# Tuning an antibody Fv against a CopC domain protein

Target, a CopC domain-containing protein from Halomonadaceae: MVALVLALSLLSQTLWAHAHITDTHPPDGALLEQAPDTLVLQFDSPIRITQFDVSGPQGAVELSEDPTGPLAEEHTAMPAAALKAGDYQVVWRGIAEDGHTMSGDYRFTIQE

Starting Fv: VH: QVQLQESGPGLVKPSQTLSLTCSFSGFSLSDSRLGIGWIRQPSGKGLEWLAYIYADDQKFYNPSLKSRLTISKDTSKNQVSLKITSVTAADTAVYFCARDINLYFDYWGQGTLVTVSS VL: DIQMTQSTSSLSASVGDRVTITCRASQRIDNYLAWYQQKPGKAVKLLIYYASRLQSGVPSRFSGSGSGTDYTLTISSLQQEDFATYFCQQYFDLPPTFGQGTKLEIK

Structure prediction before any mutation:
């Protein structure tokens, strides 16, 4: 029983050839009463983020702290100015340690 | 402004090691977001990517050539080097270095021709 | 590896013409595509990234469009200085790969 469960767990991990996103801040689809101070990507293994684009109601959002560059499991970005109410999208891309590329996006809304 | 320039031997004999240097100015590889890539173009053929190197020394190689390629940097000299071992006539090409931004290249050198011939 | 195909190797046009150059990927690349301009004796110049975003300093007559596997570079009114070879490049996956190029000749 235990050995079979461990074997299935190992098989599950061998099906993933590259980093898997495990969390975002804000959570995807979040409806927020306050603007977030930071934007975060969390992964289950190290990845180099090569693209992190934020768009909102006034177009592209400038970042004072950009998560691109370092190989890490957690990547934090900071907007240059407080985010206004509206709909936002984050588009990201990265390279896992083994050279596989991956991409994704998430969205959130800041209420008036 | 941002500039890159390749230098190489011009002529290399088969089985030898080809060494290339990219010298750049207007930016530094101390910025962890920037990288340098090498691309080649054999005569009458398309462009082929060879390798990337980033400021934190992370490296990626074209899998078809990986066993023969070594990329390295000297941040203090603003230089990146590429070595290709055991060259053949198939390695004859114009070699470019370029600044890597998110896996595409915003500034390129003018290229240097390397000929592999006896 | 993802293959990039530019089906037209050369194209002739006159100053003032609208020109389109096409690029097809062997699989979906989700807009991770760049366009380059190469002139003899000059460094390669980035024109477009992420399929449709204009690189800073590139004239607004250049634009990119497309999705999935099919992408185009458009020059809305051809100028004398646009005589060059144009390459596409995918950066969806490693290795990044290039089209064979389309040479634009001005009549």
């Amino acid at each position: 029983m235990v050995a079979l469960v461990l074997a299935l767990s190992l098989l599950s991990q061998t099906l993933w050839a590259h980093a898997h996103i495990t969390d975002t801040h804000p959570p995807d689809g979040a409806l927020l009463e306050q603007a977030p101070d930071t934007l975060v990507l969390q992964f289950d293994s190290p990845i180099r983020i090569t693209q992190f684009d934020v768009s909102g109601p006034q177009g592209a959002v400038e970042l004072s702290e950009d998560p691109t560059g370092p190989l890490a499991e957690e990547h934090t970005a900071m907007p240059a100015a407080a985010l206004k109410a509206g709909d936002y999208q984050v588009v990201w891309r990265g390279i896992a340690e083994d050279g596989h590329t991956m991409s994704g996006d998430y969205r959130f809304t800041i209420q008036e | 402004q941002v500039q890159l320039q390749e230098s190489g031997p011009g002529l290399v004999k088969p089985s030898q090691t080809l060494s290339l240097t990219c010298s750049f100015s207007g930016f530094s590889l101390s910025d962890s977001r920037l990288g340098i890539g090498w691309i080649r173009q054999p005569s009458g053929k398309g462009l082929e990517w060879l390798a990337y190197i980033y400021a934190d020394d992370q490296k990626f190689y074209n899998p078809s050539l990986k066993s023969r390629l070594t990329i390295s940097k000297d941040t203090s000299k603003n230089q990146v080097s590429l070595k290709i071992t055991s060259v053949t006539a198939a390695d004859t090409a114009v070699y470019f270095c370029a600044r890597d931004i998110n896996l595409y290249f915003d500034y390129w050198g003018q290229g240097t021709l390397v000929t592999v011939s006896s | 590896d993802i293959q990039m195909t530019q089906s037209t190797s050369s194209l002739s046009a006159s100053v003032g013409d609208r020109v389109t150059i096409t690029c097809r990927a062997s699989q979906r690349i989700d807009n991770y595509l760049a366009w380059y301009q190469q002139k003899p004796g000059k460094a390669v110049k980035l024109l477009i990234y992420y399929a449709s975003r204009l690189q800073s300093g590139v004239p607004s007559r250049f634009s990119g469009s497309g999705s999935g596997t099919d992408y185009t570079l458009t020059i809305s009114s051809l100028q004398q200085e646009d005589f060059a070879t144009y390459f596409c490049q995918q950066y969806f996956d490693l290795p990044p790969t290039f089209g064979q190029g389309t040479k634009l000749e001005i009549k």

The site spans target strands carrying Arg48, Thr50, Gln51, Asp53, Arg93, Ile95, Gly99 and Thr101, plus loop residues including Asp66 to Leu71. Binder residues are marked heavy or light; all others belong to the target. Numbering is sequential along each chain.

All structures, and all verdicts on binding, are computed rather than measured. Each mutant is built from and compared with the reference, the best design so far, beginning with the starting Fv.

## Around Arg48, Asp66 and Arg93

Problem: Does changing heavy Asp56 to Tyr and light Tyr50 to Leu reduce affinity?

Solution: Yes, predicted affinity decreases. Heavy Asp56 forms a salt bridge with Arg48, while light Tyr50 grazes Gln51. The mutant cannot be placed reliably; losing the charge pair may contribute, but neither change is isolated.

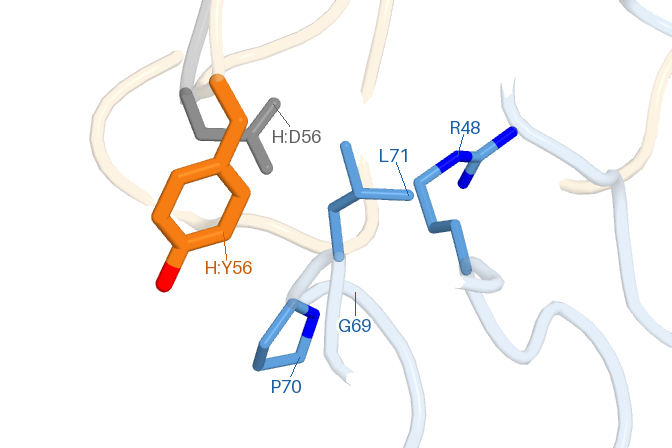
Heavy Asp56 to Tyr near target Arg48 and Pro70, with the old side chain gray, the new orange and target residues blue. Throughout, dashed lines are the polar contacts of just the one model drawn; only those that persist from model to model count as bonds in the text.

Problem: Does changing heavy Arg33 to Ser and light Tyr32 to Asn make the binder less effective?

Solution: No, it is predicted to be about equally effective. Heavy Ser33 gives up the salt bridge to Asp66, while light Asn32 still rests against Arg93. New contacts, heavy Leu103 with Thr50 and light Leu94 with Ile95, may compensate.

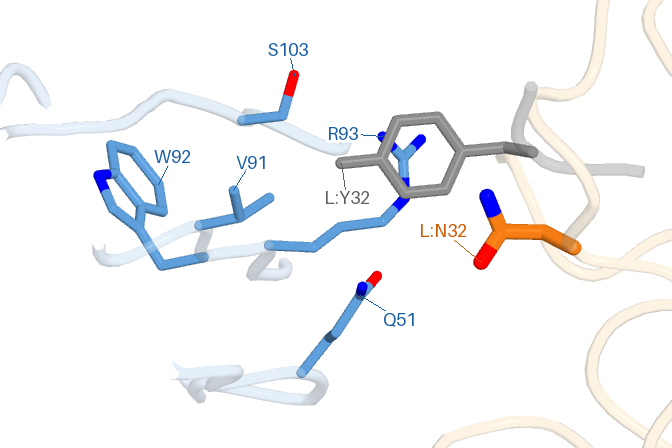
Light Tyr32 to Asn near target Gln51 and Arg93.

Problem: What is your best estimate for heavy Arg33 to Lys with heavy Ile101 to Thr: stronger, weaker or preserved binding?

Solution: Stronger, by this prediction, and the mutant becomes the reference. Heavy Lys33 trades the Asp66 salt bridge for hydrogen bonds to the backbone of Asp66 and Thr68, and lies against Gly69. Its amine plausibly suits the loop's carbonyls. Heavy position 101 has no stable contact either way, but could contribute indirectly.

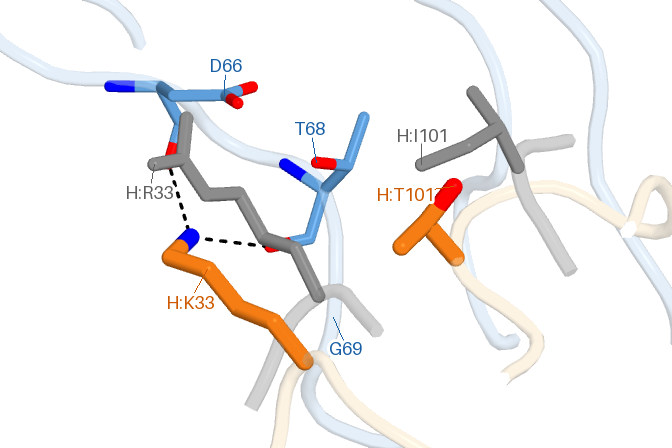
Heavy Arg33 to Lys and heavy Ile101 to Thr, with target Asp66, Thr68 and Gly69.

Problem: Does changing heavy Tyr54 to Trp, light Asp93 to Asn and light Leu94 to His impair binding?

Solution: Yes, modelled binding is impaired. The first two preserve their contacts with Arg48 and Thr101, respectively. Light His94 loses leucine's snug fit against Ile95 and Gly99, a nonpolar patch that may suit a polar ring poorly, though the changes are not separated.

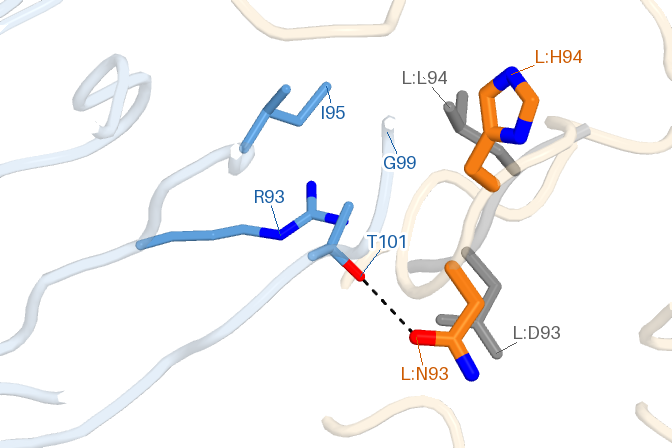
Light Leu94 to His and light Asp93 to Asn near target Ile95, Gly99 and Thr101.

## Pro70 and the aromatic contacts

Problem: Does changing heavy Ser32 to Pro and light Asp93 to Asn reduce affinity?

Solution: No, predicted affinity seems steady. Heavy Pro32 keeps the backbone hydrogen bond to Arg48 and the Pro70 contact. Light Asn93 still hydrogen-bonds to Thr101, suggesting that charge is unnecessary there.

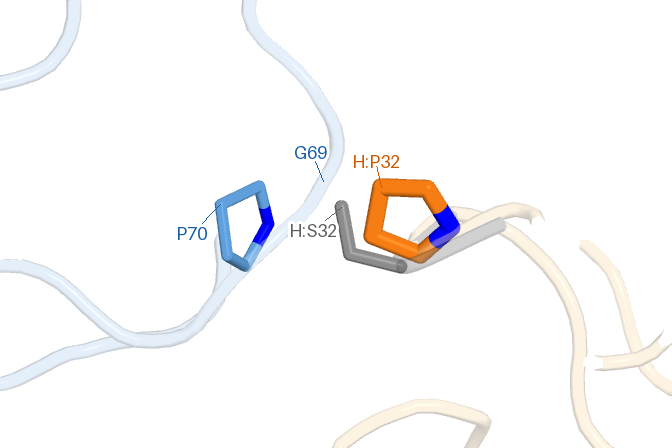
Heavy Ser32 to Pro near target Gly69 and Pro70.

Problem: Does changing heavy Ser32 to Met and light Phe92 to Trp make the binder less effective?

Solution: No, it is modelled as similarly effective. Heavy Met32 retains Pro70 but loses the Arg48 hydrogen bond. Light Trp92 keeps its backbone bonds to Arg93 and Thr101 and adds packing against Arg93, so gains and losses may cancel.

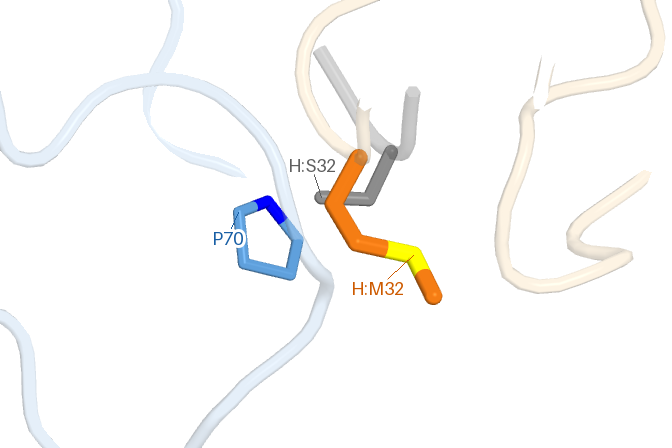
Heavy Ser32 to Met beside target Pro70.

Problem: Would you estimate that heavy Tyr54 to Glu strengthens, weakens or preserves binding?

Solution: It weakens binding greatly, by this prediction. The tyrosine lies against Arg48, and with glutamate no dependable binding arrangement emerges. That arginine apparently favors an aromatic face here over an opposite charge.

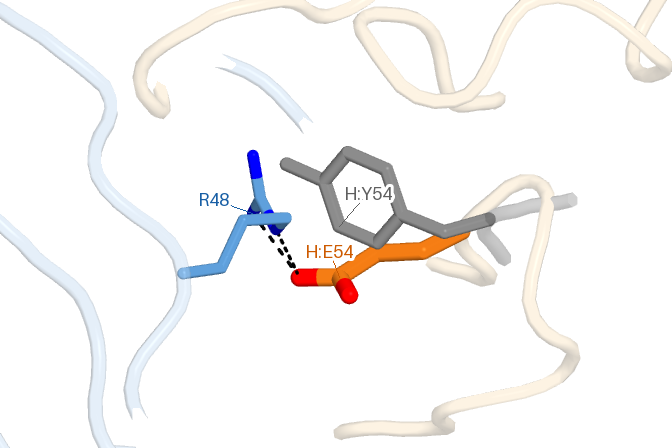
Heavy Tyr54 to Glu beside target Arg48.

Problem: Does light Tyr32 to Asp impair binding?

Solution: Yes, predicted binding is impaired. The tyrosine hydrogen-bonds to Gln51 and rests against it and Arg93; the mutant's placement is uncertain. Since asparagine is tolerated in an earlier pair, burying a charge may matter more than losing the ring.

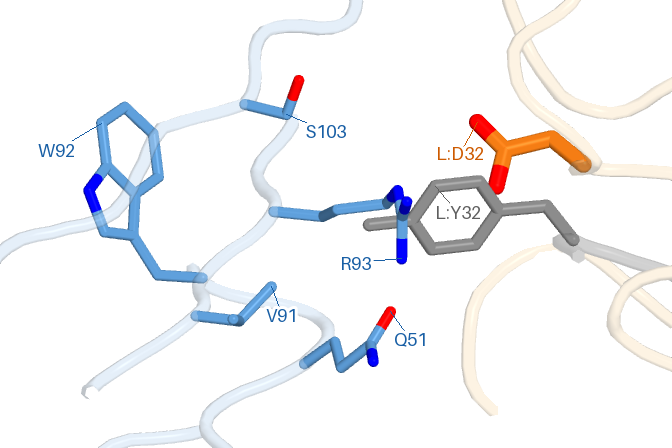
Light Tyr32 to Asp near target Gln51 and Arg93.

Problem: Does heavy Ser32 to Gly reduce affinity?

Solution: No, computed affinity holds about steady. The Arg48 hydrogen bond and Pro70 packing give way to glancing contacts with Arg48 and Gly69, suggesting that this position contributes little.

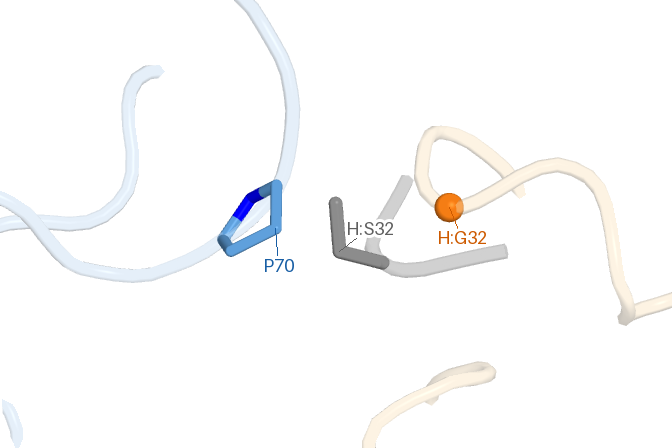
Heavy Ser32 to Gly beside target Pro70.

## Across the strand face

Problem: Does changing heavy Tyr54 to Thr, heavy Leu103 to Phe and light Phe92 to Tyr make the binder less effective?

Solution: Yes, it is predicted to be far less effective. In the reference, heavy Tyr54 meets Arg48, heavy Leu103 meets Thr50, and light Phe92's backbone bonds to Arg93 and Thr101. The mutant yields no trustworthy complex. Losing the ring beside Arg48 is a plausible cause, but the other changes may share the blame.

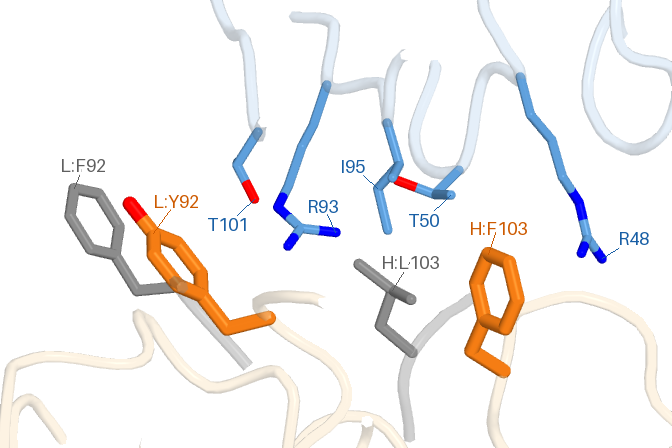
Light Phe92 to Tyr and heavy Leu103 to Phe near target Thr50, Arg93, Ile95 and Thr101.

Problem: Would you expect light Tyr32 to Asn with light Arg53 to Lys to strengthen, weaken or preserve binding?

Solution: Binding is roughly preserved, by this prediction. Contacts from light position 32 to Gln51 and Arg93 become marginal, and the Asp53 salt bridge lapses. Perhaps in compensation, heavy Asp56 bonds to Leu71's backbone and light Phe92 leans on Arg93.

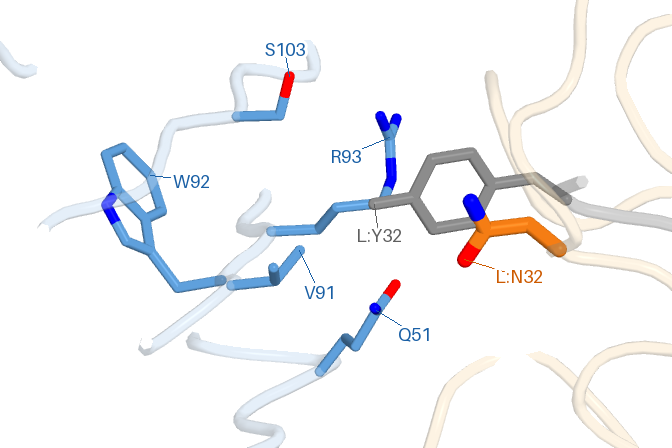
Light Tyr32 to Asn near target Gln51 and Arg93.

Problem: Does changing heavy Tyr54 to Asp, heavy Asp56 to Tyr and heavy Asn102 to Met impair binding?

Solution: Yes, modelled binding is severely impaired. The changes remove the ring and salt bridge at Arg48, plus an asparagine that hydrogen-bonds to Thr50's backbone. New contacts cannot be assigned reliably, and no single change can be blamed.

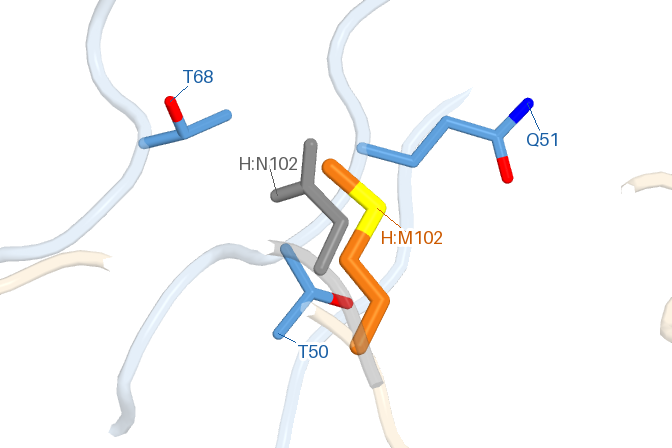
Heavy Asn102 to Met near target Thr50, Gln51 and Thr68.

## The CDR3 loops

Problem: Does light Tyr91 to Trp reduce affinity?

Solution: No, predicted affinity increases, and this mutant becomes the reference. Both residues bond to Arg93 through their backbone, while light Asp93 loses its Thr101 hydrogen bond and light Leu94 its Ile95 contact. The contacts do not explain the gain.

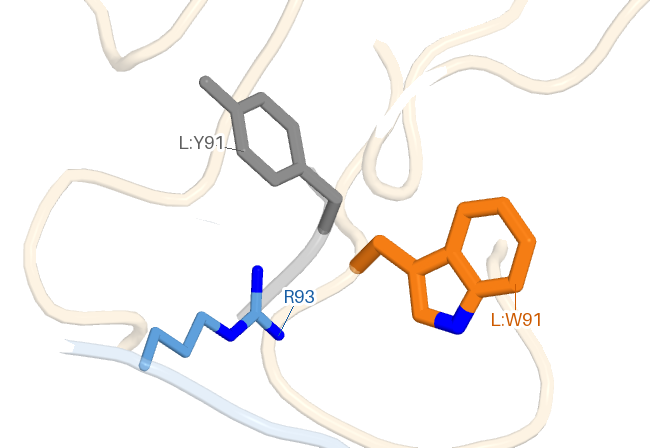
Light Tyr91 to Trp beside target Arg93.

Problem: Does heavy Asn102 to Lys make the binder less effective?

Solution: No, it is expected to be about as effective. Packing against Thr50 gives way to faint contacts with Thr50, Asp66, Thr68 and Arg93. The lysine forms no salt bridge, and the reference stays.

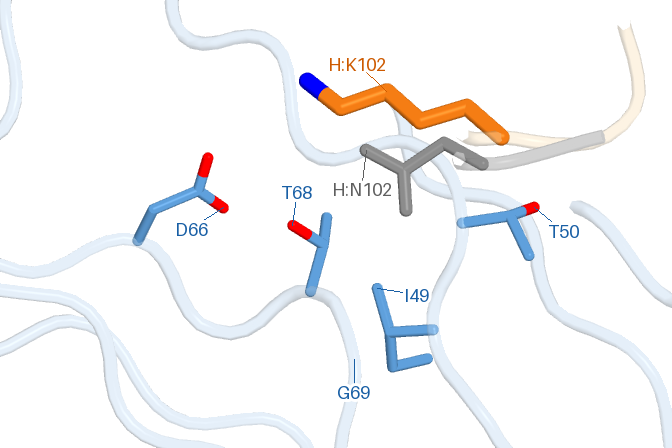
Heavy Asn102 to Lys near target Thr50, Asp66 and Thr68.

Problem: By your estimate, does light Asp93 to Gly strengthen, weaken or preserve binding?

Solution: It sharply weakens predicted binding. The aspartate only skims Gly99, His100 and Thr101, and glycine skims Arg93 and Thr101, so contacts explain little. Glycine's flexibility may unsettle the loop.

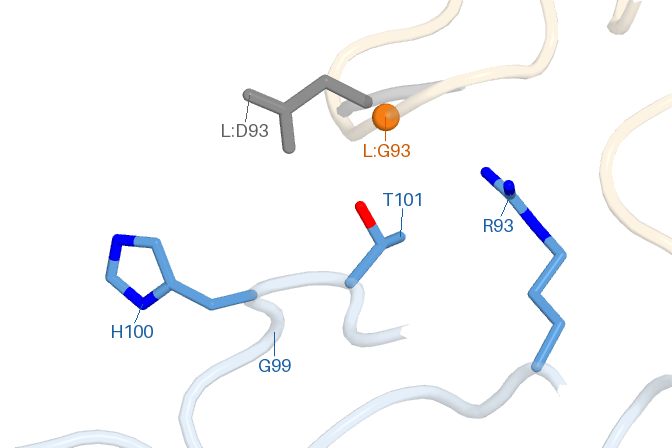
Light Asp93 to Gly near target Arg93, Gly99, His100 and Thr101.

## Around Leu71, Thr50 and Arg93

Problem: Does heavy Gln58 to Leu impair binding?

Solution: No, predicted binding improves, making this the reference. A hydrogen bond to Arg48 gives way to slight contact with Arg48 and Glu97, while heavy Leu103 gains packing against Arg93 and Ile95. The benefit may therefore be indirect.

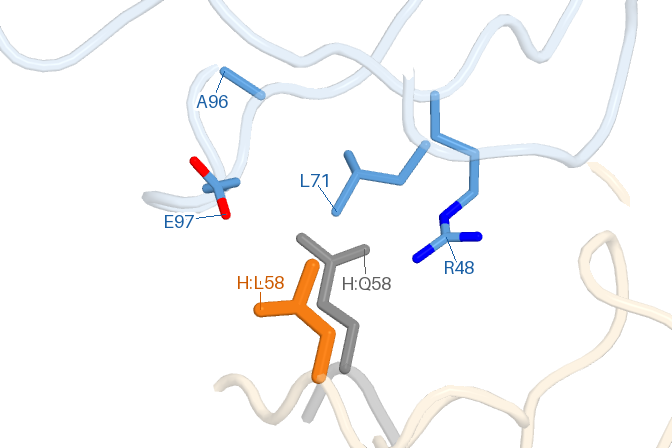
Heavy Gln58 to Leu near target Arg48, Leu71 and Glu97.

Problem: Does changing heavy Asn102 to Lys, light Tyr32 to Val and light Trp91 to Tyr reduce affinity?

Solution: No, computed affinity increases, and all three changes are kept. Heavy Lys102 now forms a salt bridge with Asp66 and lies against Thr50 and Thr68. Light Val32 retains Arg93 but loses Gln51 and Ser103, and light Tyr91 has no stable contact. Heavy Lys33 gains hydrogen bonds to Arg48 and Asp66, while heavy Asp56 loses its salt bridge. Since the lysine change alone makes little difference earlier, the gain may depend on the combination.

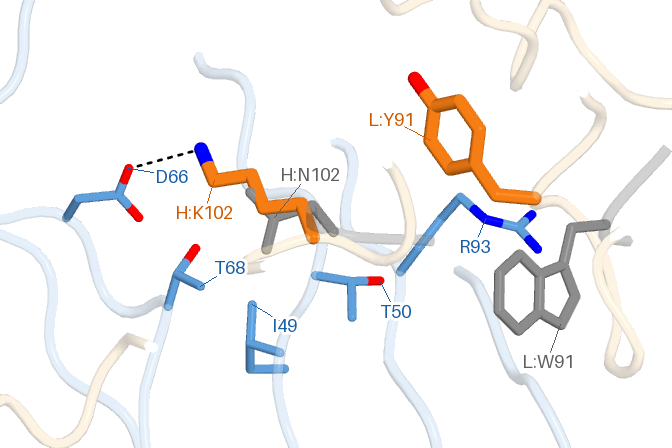
Heavy Asn102 to Lys and light Trp91 to Tyr, with target Thr50, Asp66, Thr68 and Arg93.

## The whole interface

This last mutant is the best overall, predicted to bind far better than the start. It carries heavy Lys33, heavy Leu58, heavy Thr101, heavy Lys102 and light Val32.

Final Fv: VH: QVQLQESGPGLVKPSQTLSLTCSFSGFSLSDSKLGIGWIRQPSGKGLEWLAYIYADDLKFYNPSLKSRLTISKDTSKNQVSLKITSVTAADTAVYFCARDTKLYFDYWGQGTLVTVSS VL: DIQMTQSTSSLSASVGDRVTITCRASQRIDNVLAWYQQKPGKAVKLLIYYASRLQSGVPSRFSGSGSGTDYTLTISSLQQEDFATYFCQQYFDLPPTFGQGTKLEIK

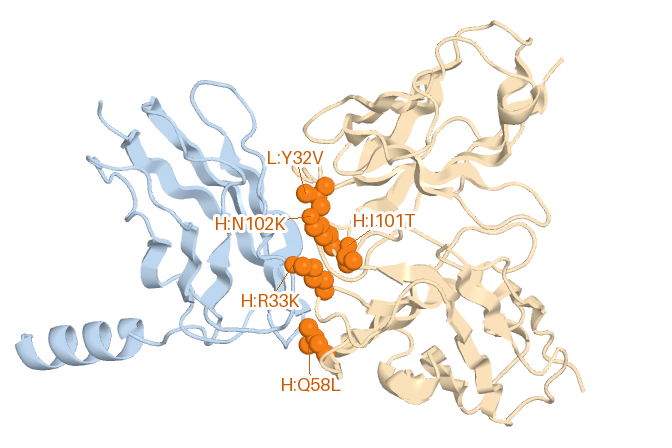
The final complex, with the target pale blue, the binder pale orange and side chains that differ from the start as orange spheres.

The predictions favor surrounding Arg48 with an aromatic ring at heavy 54 and leucine at heavy 58, while heavy Asp56 bonds to Leu71's backbone. Lysines at heavy 33 and 102 suit the Asp66 loop, although each enters alongside other changes. Nonpolar heavy Phe60, heavy Leu103 and light Leu94 cover Ile95, and light Phe92's backbone holds Arg93 and Thr101.

Heavy 32 tolerates varied side chains, and light 32 accepts smaller neutral ones in the combinations tried. The predictions argue most clearly against glutamate at heavy 54 and glycine at light 93, and also against aspartate at light 32. More tentatively, they disfavor other nonaromatic residues at heavy 54, tyrosine at heavy 56 and histidine at light 94.